# Reshaping a nanobody against a biotin carrier protein

The target is the biotin carboxyl carrier protein subunit of a bacterial acetyl-CoA carboxylase, and the binder is a nanobody. Every structure and binding effect described here is computed, and none is measured.

Target sequence: MSIEIESPMPGTVQEIFVTVGDRLDADEQIIVLEAMKMEHSIFTPAEGVVTDVLVEEDQKVEARQVLVLLESPE

Starting nanobody: QVQLVESGGGLVQPRGSLRLSCAASGFISSILRMSWYRQAPGKEREMVSTIRIRDGKTNYSDSVKGRFTISRDNAKNTVYLHMNSLKPEDTAVYYCNAIARKGDPWGQGTQVTVSS

Residues are numbered sequentially along each chain, without an antibody scheme. Substitutions always belong to the binder, and each round is compared with the running best, initially the starting design.

That design meets the target with all three binding loops. In CDR1, L32 lies against target F17 and Q29, while R33 rests on F17 and forms salt bridges with target E15 and E39. In CDR2, R52, R54 and K57 pair with target acids. In CDR3, I99 through K102 and D104 gather around target Q29 and its neighbors.

## L32S + A100F

Binder L32 rests on target F17 and Q29, and A100 hydrogen-bonds to Q29 through its backbone. Is binding enhanced by L32S + A100F?

No, predicted binding is greatly diminished, and no reliable pose emerges. Serine probably covers F17 poorly, while phenylalanine may crowd the loop beside Q29.

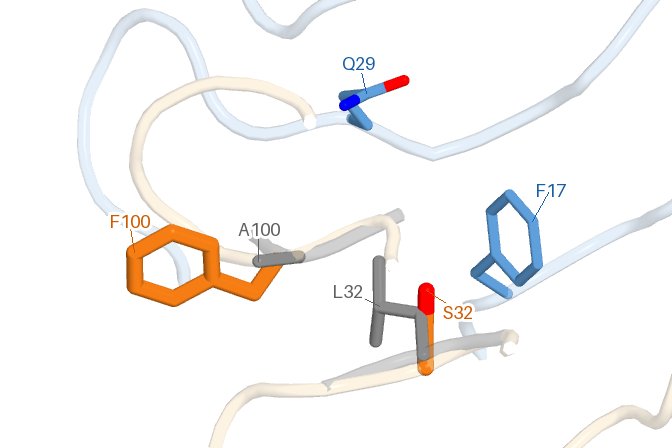
L32S + A100F near target F17 and Q29, with old side chains gray, new ones orange and target residues blue. Here and below, any dashes link polar atoms that lie close in one sampled model; the text counts only contacts that most of the models share.

## L32Q + K57R + D104E

Besides L32 on target F17 and Q29, this round involves binder K57, paired with target E57, and D104, hydrogen-bonded to Q29. Does L32Q + K57R + D104E reduce binding?

Yes, the predicted reduction is large, leaving the placement uncertain. Both charges are preserved, so suspicion falls on side-chain geometry or on the polar glutamine facing an aromatic ring.

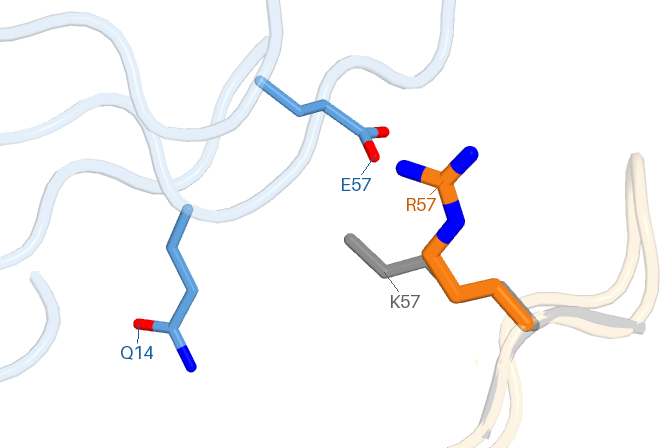
K57R with target Q14 and E57.

## R52G + R101I

Binder R52 touches target F17 and pairs with E57. R101 pairs with target E28 and shares a backbone hydrogen bond with Q29. Would R52G + R101I bind better or worse than the running best?

Far worse, by prediction, with no settled pose. Two positive charges disappear opposite an acidic surface, and glycine may also loosen CDR2.

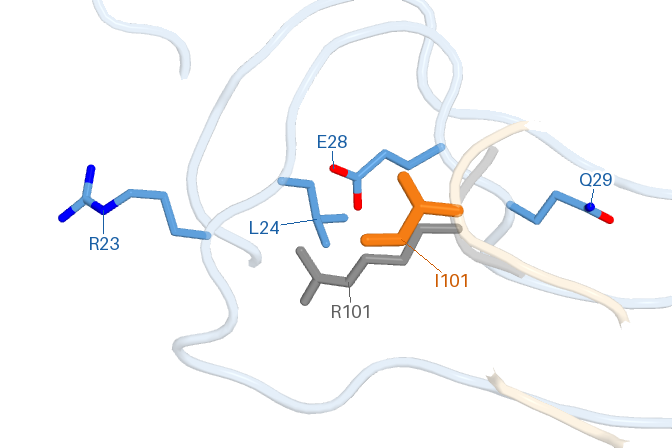
R101I with target R23, L24, E28 and Q29.

## L32N + R54K + D104N

Binder R54 forms a salt bridge with target D22, L32 contacts F17 and Q29, and D104 bonds to Q29. What is the call on L32N + R54K + D104N: keep, cut or indifferent?

Cut, because predicted binding worsens sharply and the complex cannot be modelled with confidence. Losing the hydrophobic leucine is a plausible cause, though three simultaneous substitutions cannot establish that.

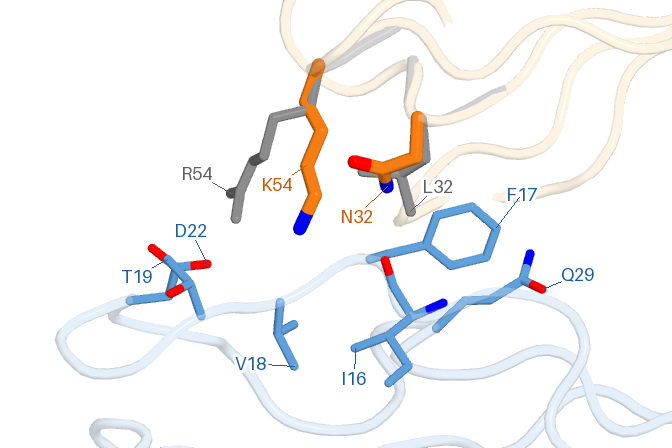
R54K and L32N among target residues including F17, D22 and Q29.

## R33K + D55R + K102R

Binder R33 bridges target E15 and E39 while resting on F17. D55 has no lasting contact, and K102 touches target D27 and bonds to the backbone of A26. Should we worry that R33K + D55R + K102R wrecks binding?

Yes, binding is predicted to fall steeply, with no dependable pose. Lysine keeps the charge but lacks arginine's flat, branched tip, which may be needed to engage two acids and a ring together.

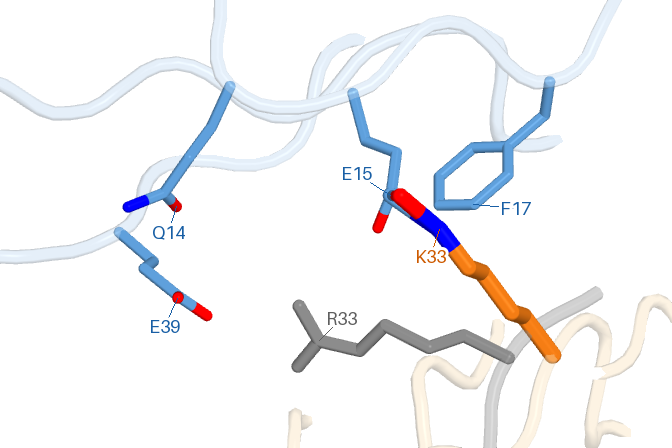
R33K with target Q14, E15, F17 and E39.

## R54K + I99N

Binder R54 pairs with target D22, and I99 lies against F17 and Q29. Does R54K + I99N weaken or strengthen the association?

It strengthens the predicted association, and this variant becomes the running best. N99 retains the packing and adds hydrogen bonds to target Q29 and S41, while K54 holds no steady contact. Elsewhere, binder Y37 gains a hydrogen bond to target E39, R52 a salt bridge to E15, and D104 a hydrogen bond to S41.

Asparagine's amide seems well suited to this partly polar patch, although its effect is not isolated. The D22 bridge appears dispensable.

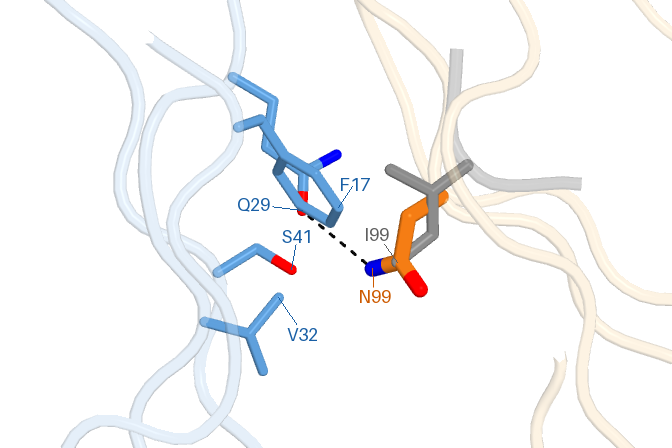
I99N with target F17, Q29, V32 and S41.

## L32M + A100G + D104E

Binder L32 now rests on target F17 alone, A100 keeps its backbone bond to Q29, and D104 bonds to Q29 and S41. Does L32M + A100G + D104E enhance binding?

No, modelled binding is much diminished, and the pose becomes unreliable. Each change looks mild, but all add flexibility, and the longer glutamate may overshoot its partners.

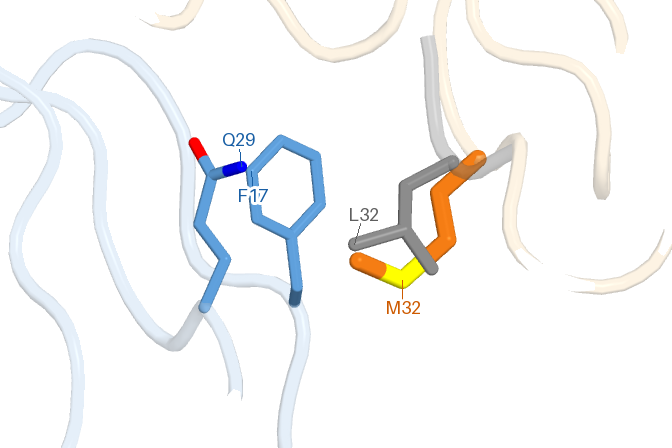
L32M with target F17 and Q29.

## L32I + R33F

Binder L32 and R33 both lean on target F17, and R33 also holds E15 and E39. Does L32I + R33F reduce binding?

Yes, a severe reduction is predicted, without a convincing pose. Phenylalanine could in principle stack on F17, but it cannot form either salt bridge, which likely matters more.

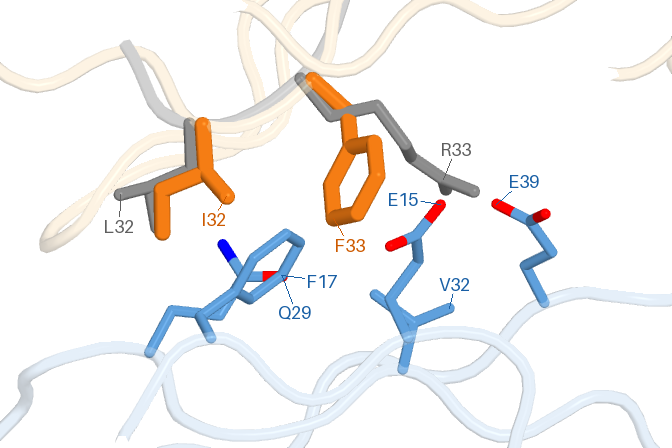
R33F and L32I with target E15, F17, Q29, V32 and E39.

## N99G + D104H

Binder N99 and D104 each hydrogen-bond to target Q29 and S41, and N99 also touches F17. Should we expect N99G + D104H to bind better or worse than the running best?

Much worse, according to the prediction, which finds no clear docking position. Glycine removes the amide and its packing, and histidine's ring may fit the polar network poorly.

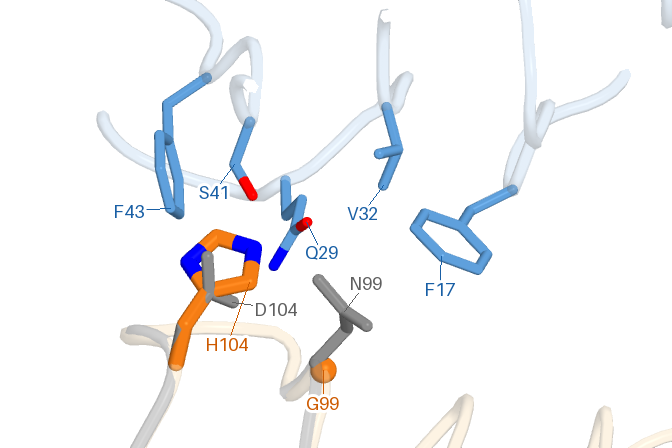
N99G + D104H with target F17, Q29, V32, S41 and F43.

## R52V + D104N

Binder R52 forms salt bridges with target E15 and E57, while D104 bonds to Q29 and S41. Is R52V + D104N one to keep, one to cut, or neither?

Keep it: predicted binding improves, making this the running best. V52 sits against target E15, N104 preserves both hydrogen bonds, and binder K57 gains a salt bridge to E15.

K57 may compensate for the lost arginine, while N104 sheds a negative charge near an acidic target. D104N and R54K, both now retained, appeared in the earlier L32N variant, which points to L32N as the likely problem there.

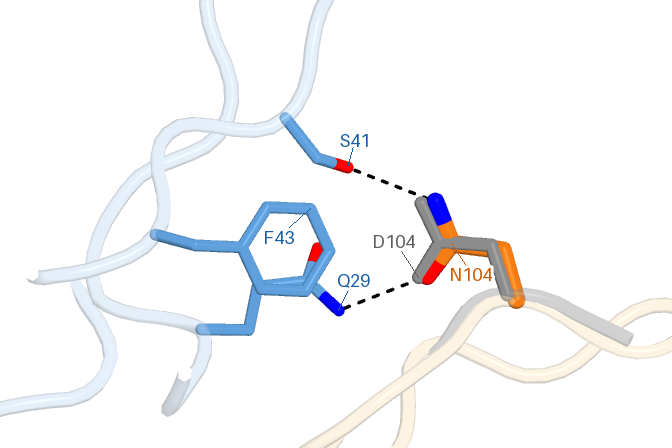
D104N with target Q29, S41 and F43.

## R33E + N59E

Binder R33 engages target E15, F17 and E39, whereas N59 only grazes E15. Is there reason to fear for binding with R33E + N59E?

Yes, it is predicted to suffer badly, and no trustworthy pose remains. Both new glutamates would lie near target E15, probably turning attraction into repulsion.

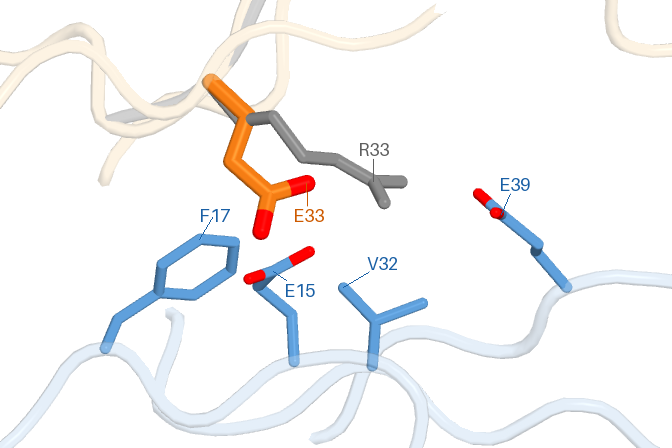
R33E with target E15, F17, V32 and E39.

## L32P + N104E

Binder L32 covers target F17, and N104 bonds to Q29 and S41. Does L32P + N104E loosen or tighten the association?

It loosens it greatly in the prediction, leaving the pose unresolved. Proline may distort CDR1, and glutamate is longer than the aspartate and asparagine that fit at 104.

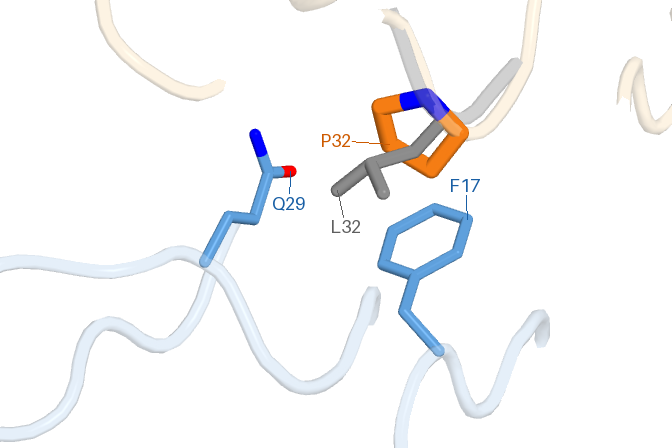
L32P with target F17 and Q29.

## R33T + N99G

Binder R33 holds target E15 and E39, N99 hydrogen-bonds to Q29, and both touch F17. Is binding improved by R33T + N99G?

No, computed binding falls a long way, with no credible pose. These small replacements would likely leave F17 exposed and remove polar links on both sides of it.

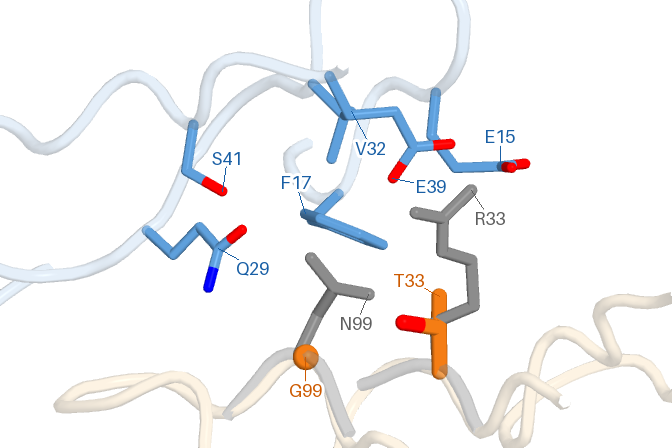
R33T + N99G with target E15, F17, Q29, V32, E39 and S41.

## R33L + K54F + A100L

Binder R33 spans target E15, F17 and E39. K54 brushes target I16, F17 and T19, and A100's backbone bonds to Q29. Does R33L + K54F + A100L lower binding?

Yes, dramatically so in the model, which cannot place the binder reliably. Added hydrophobic bulk seems a poor substitute for R33's salt bridges, and leucine may crowd position 100.

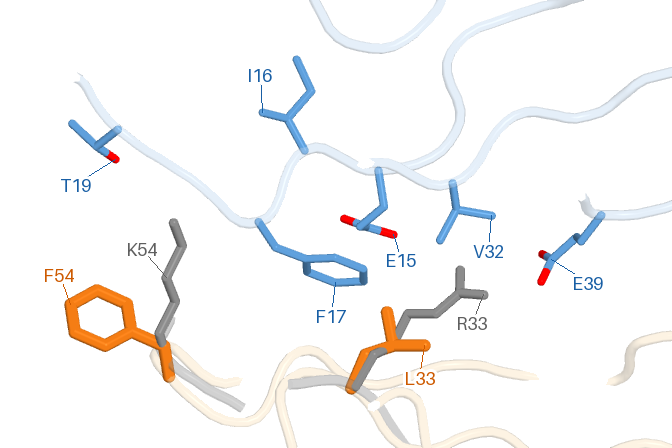
R33L and K54F with target E15, I16, F17, T19, V32 and E39.

## I28V + D55N + G103S

Binder I28 and D55 make no sustained target contact, and G103 lightly brushes target Q29 and F43. Would I28V + D55N + G103S bind better or worse than the running best?

Better: predicted binding improves, and all three substitutions carry forward. V28 and N55 still lack steady contacts and S103 only skims the same residues, but binder K102 gains a salt bridge to target D25.

Contacts at the substituted sites do not explain the gain. Serine might steady CDR3, or removing D55's charge might ease repulsion.

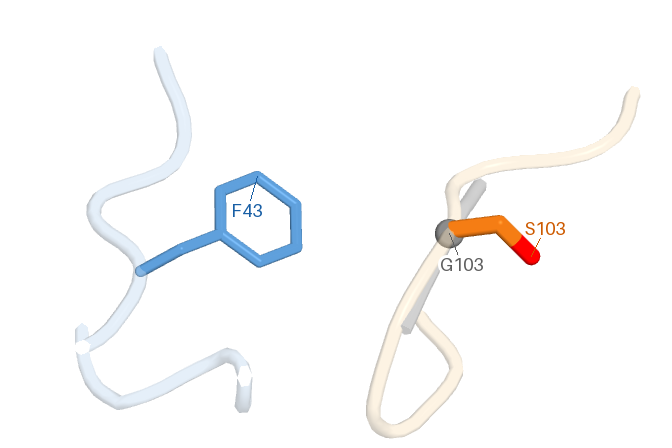
G103S with target F43.

## R101I + K102S

Binder R101 now holds target Q29 backbone to backbone, and K102 pairs with D25. Should R101I + K102S be kept, cut or met with a shrug?

Cut, since predicted binding deteriorates heavily and the pose is in doubt. Isoleucine could still make a backbone bond, so the likelier causes are an altered loop shape or lost positive charge beside the target's acidic loop.

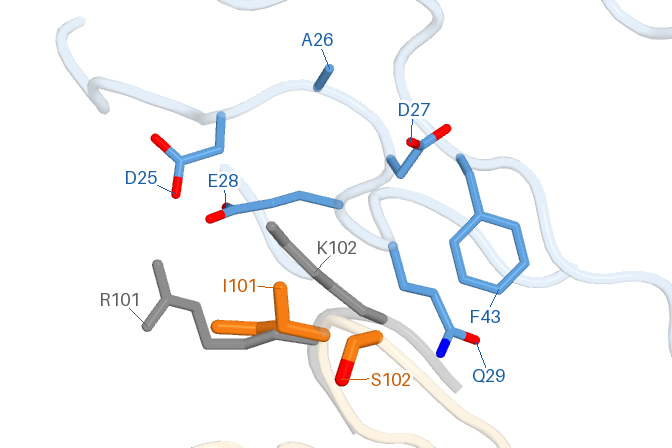
R101I + K102S with target D25, A26, D27, E28, Q29 and F43.

## L32F + N104T

Binder L32 sits on target F17, and N104 links Q29 and S41. Need we worry about L32F + N104T?

Yes, binding is expected to worsen drastically, with no well-defined pose. Phenylalanine may be too bulky for leucine's place, and threonine too short to reach both partners.

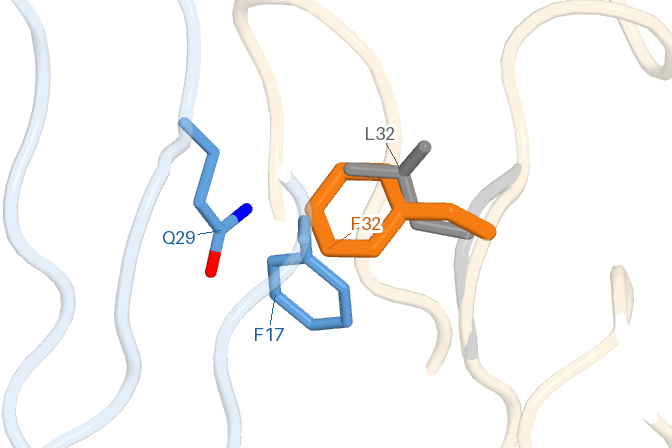
L32F with target F17 and Q29.

## R33H + N99S + R101E

Binder R33 contacts target E15, F17 and E39, N99 contacts F17 and Q29, and R101 bonds to Q29's backbone. Does R33H + N99S + R101E weaken or strengthen the association?

It weakens the predicted association severely, and no pose is convincing. Histidine and serine probably lack the necessary reach, while glutamate brings negative charge toward an acidic loop.

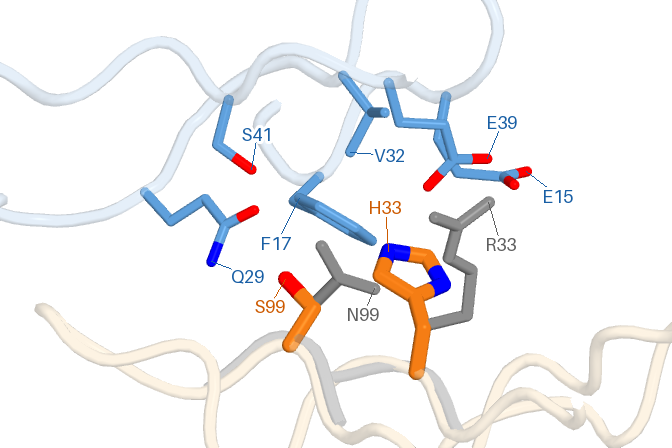
R33H and N99S with target E15, F17, Q29, V32, E39 and S41.

## The resulting design

The overall best carries I28V + R52V + R54K + D55N + I99N + G103S + D104N. It is predicted to bind far better than the starting design, with a confidently modelled interface.

Final sequence: QVQLVESGGGLVQPRGSLRLSCAASGFVSSILRMSWYRQAPGKEREMVSTIVIKNGKTNYSDSVKGRFTISRDNAKNTVYLHMNSLKPEDTAVYYCNANARKSNPWGQGTQVTVSS

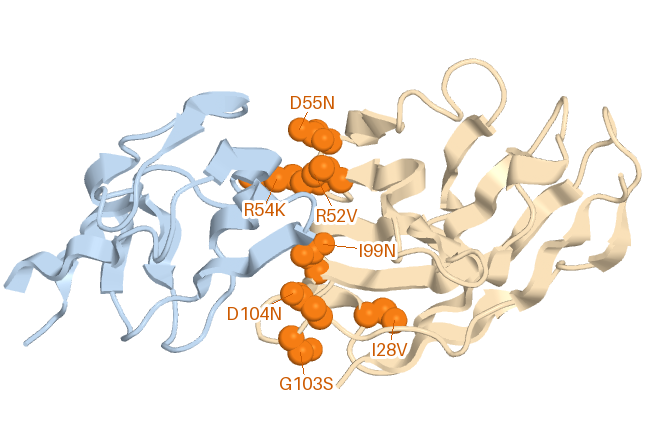
The whole final complex, with the target pale blue, the binder pale orange and side chains that differ from the start as orange spheres.

## What this target wants

The predictions favor close packing on target F17, surrounded by positive charges and hydrogen bonds. Binder L32 and R33 cover the ring, and R33 also bridges target E15 and E39. Every variant replacing either fared far worse, even with similar residues, though each carried other substitutions too.

Around target Q29, the predictions favor compact amides at binder 99 and 104, with N104 also reaching target S41. Binder A100 and R101 add backbone hydrogen bonds, and a small alanine at 100 and a basic residue at 101 appear the safest choices.

At the edges, they favor binder K57 facing target E15 and E57, K102 facing D25, and framework Y37 bonding to E39. Not every salt bridge seems necessary, since binder 52 accepts valine and 54 can give up target D22.

The predictions argue against new acidic side chains at the interface, extra bulk at binder 32 or 100, longer side chains at 104, and trimming 99 to glycine or serine.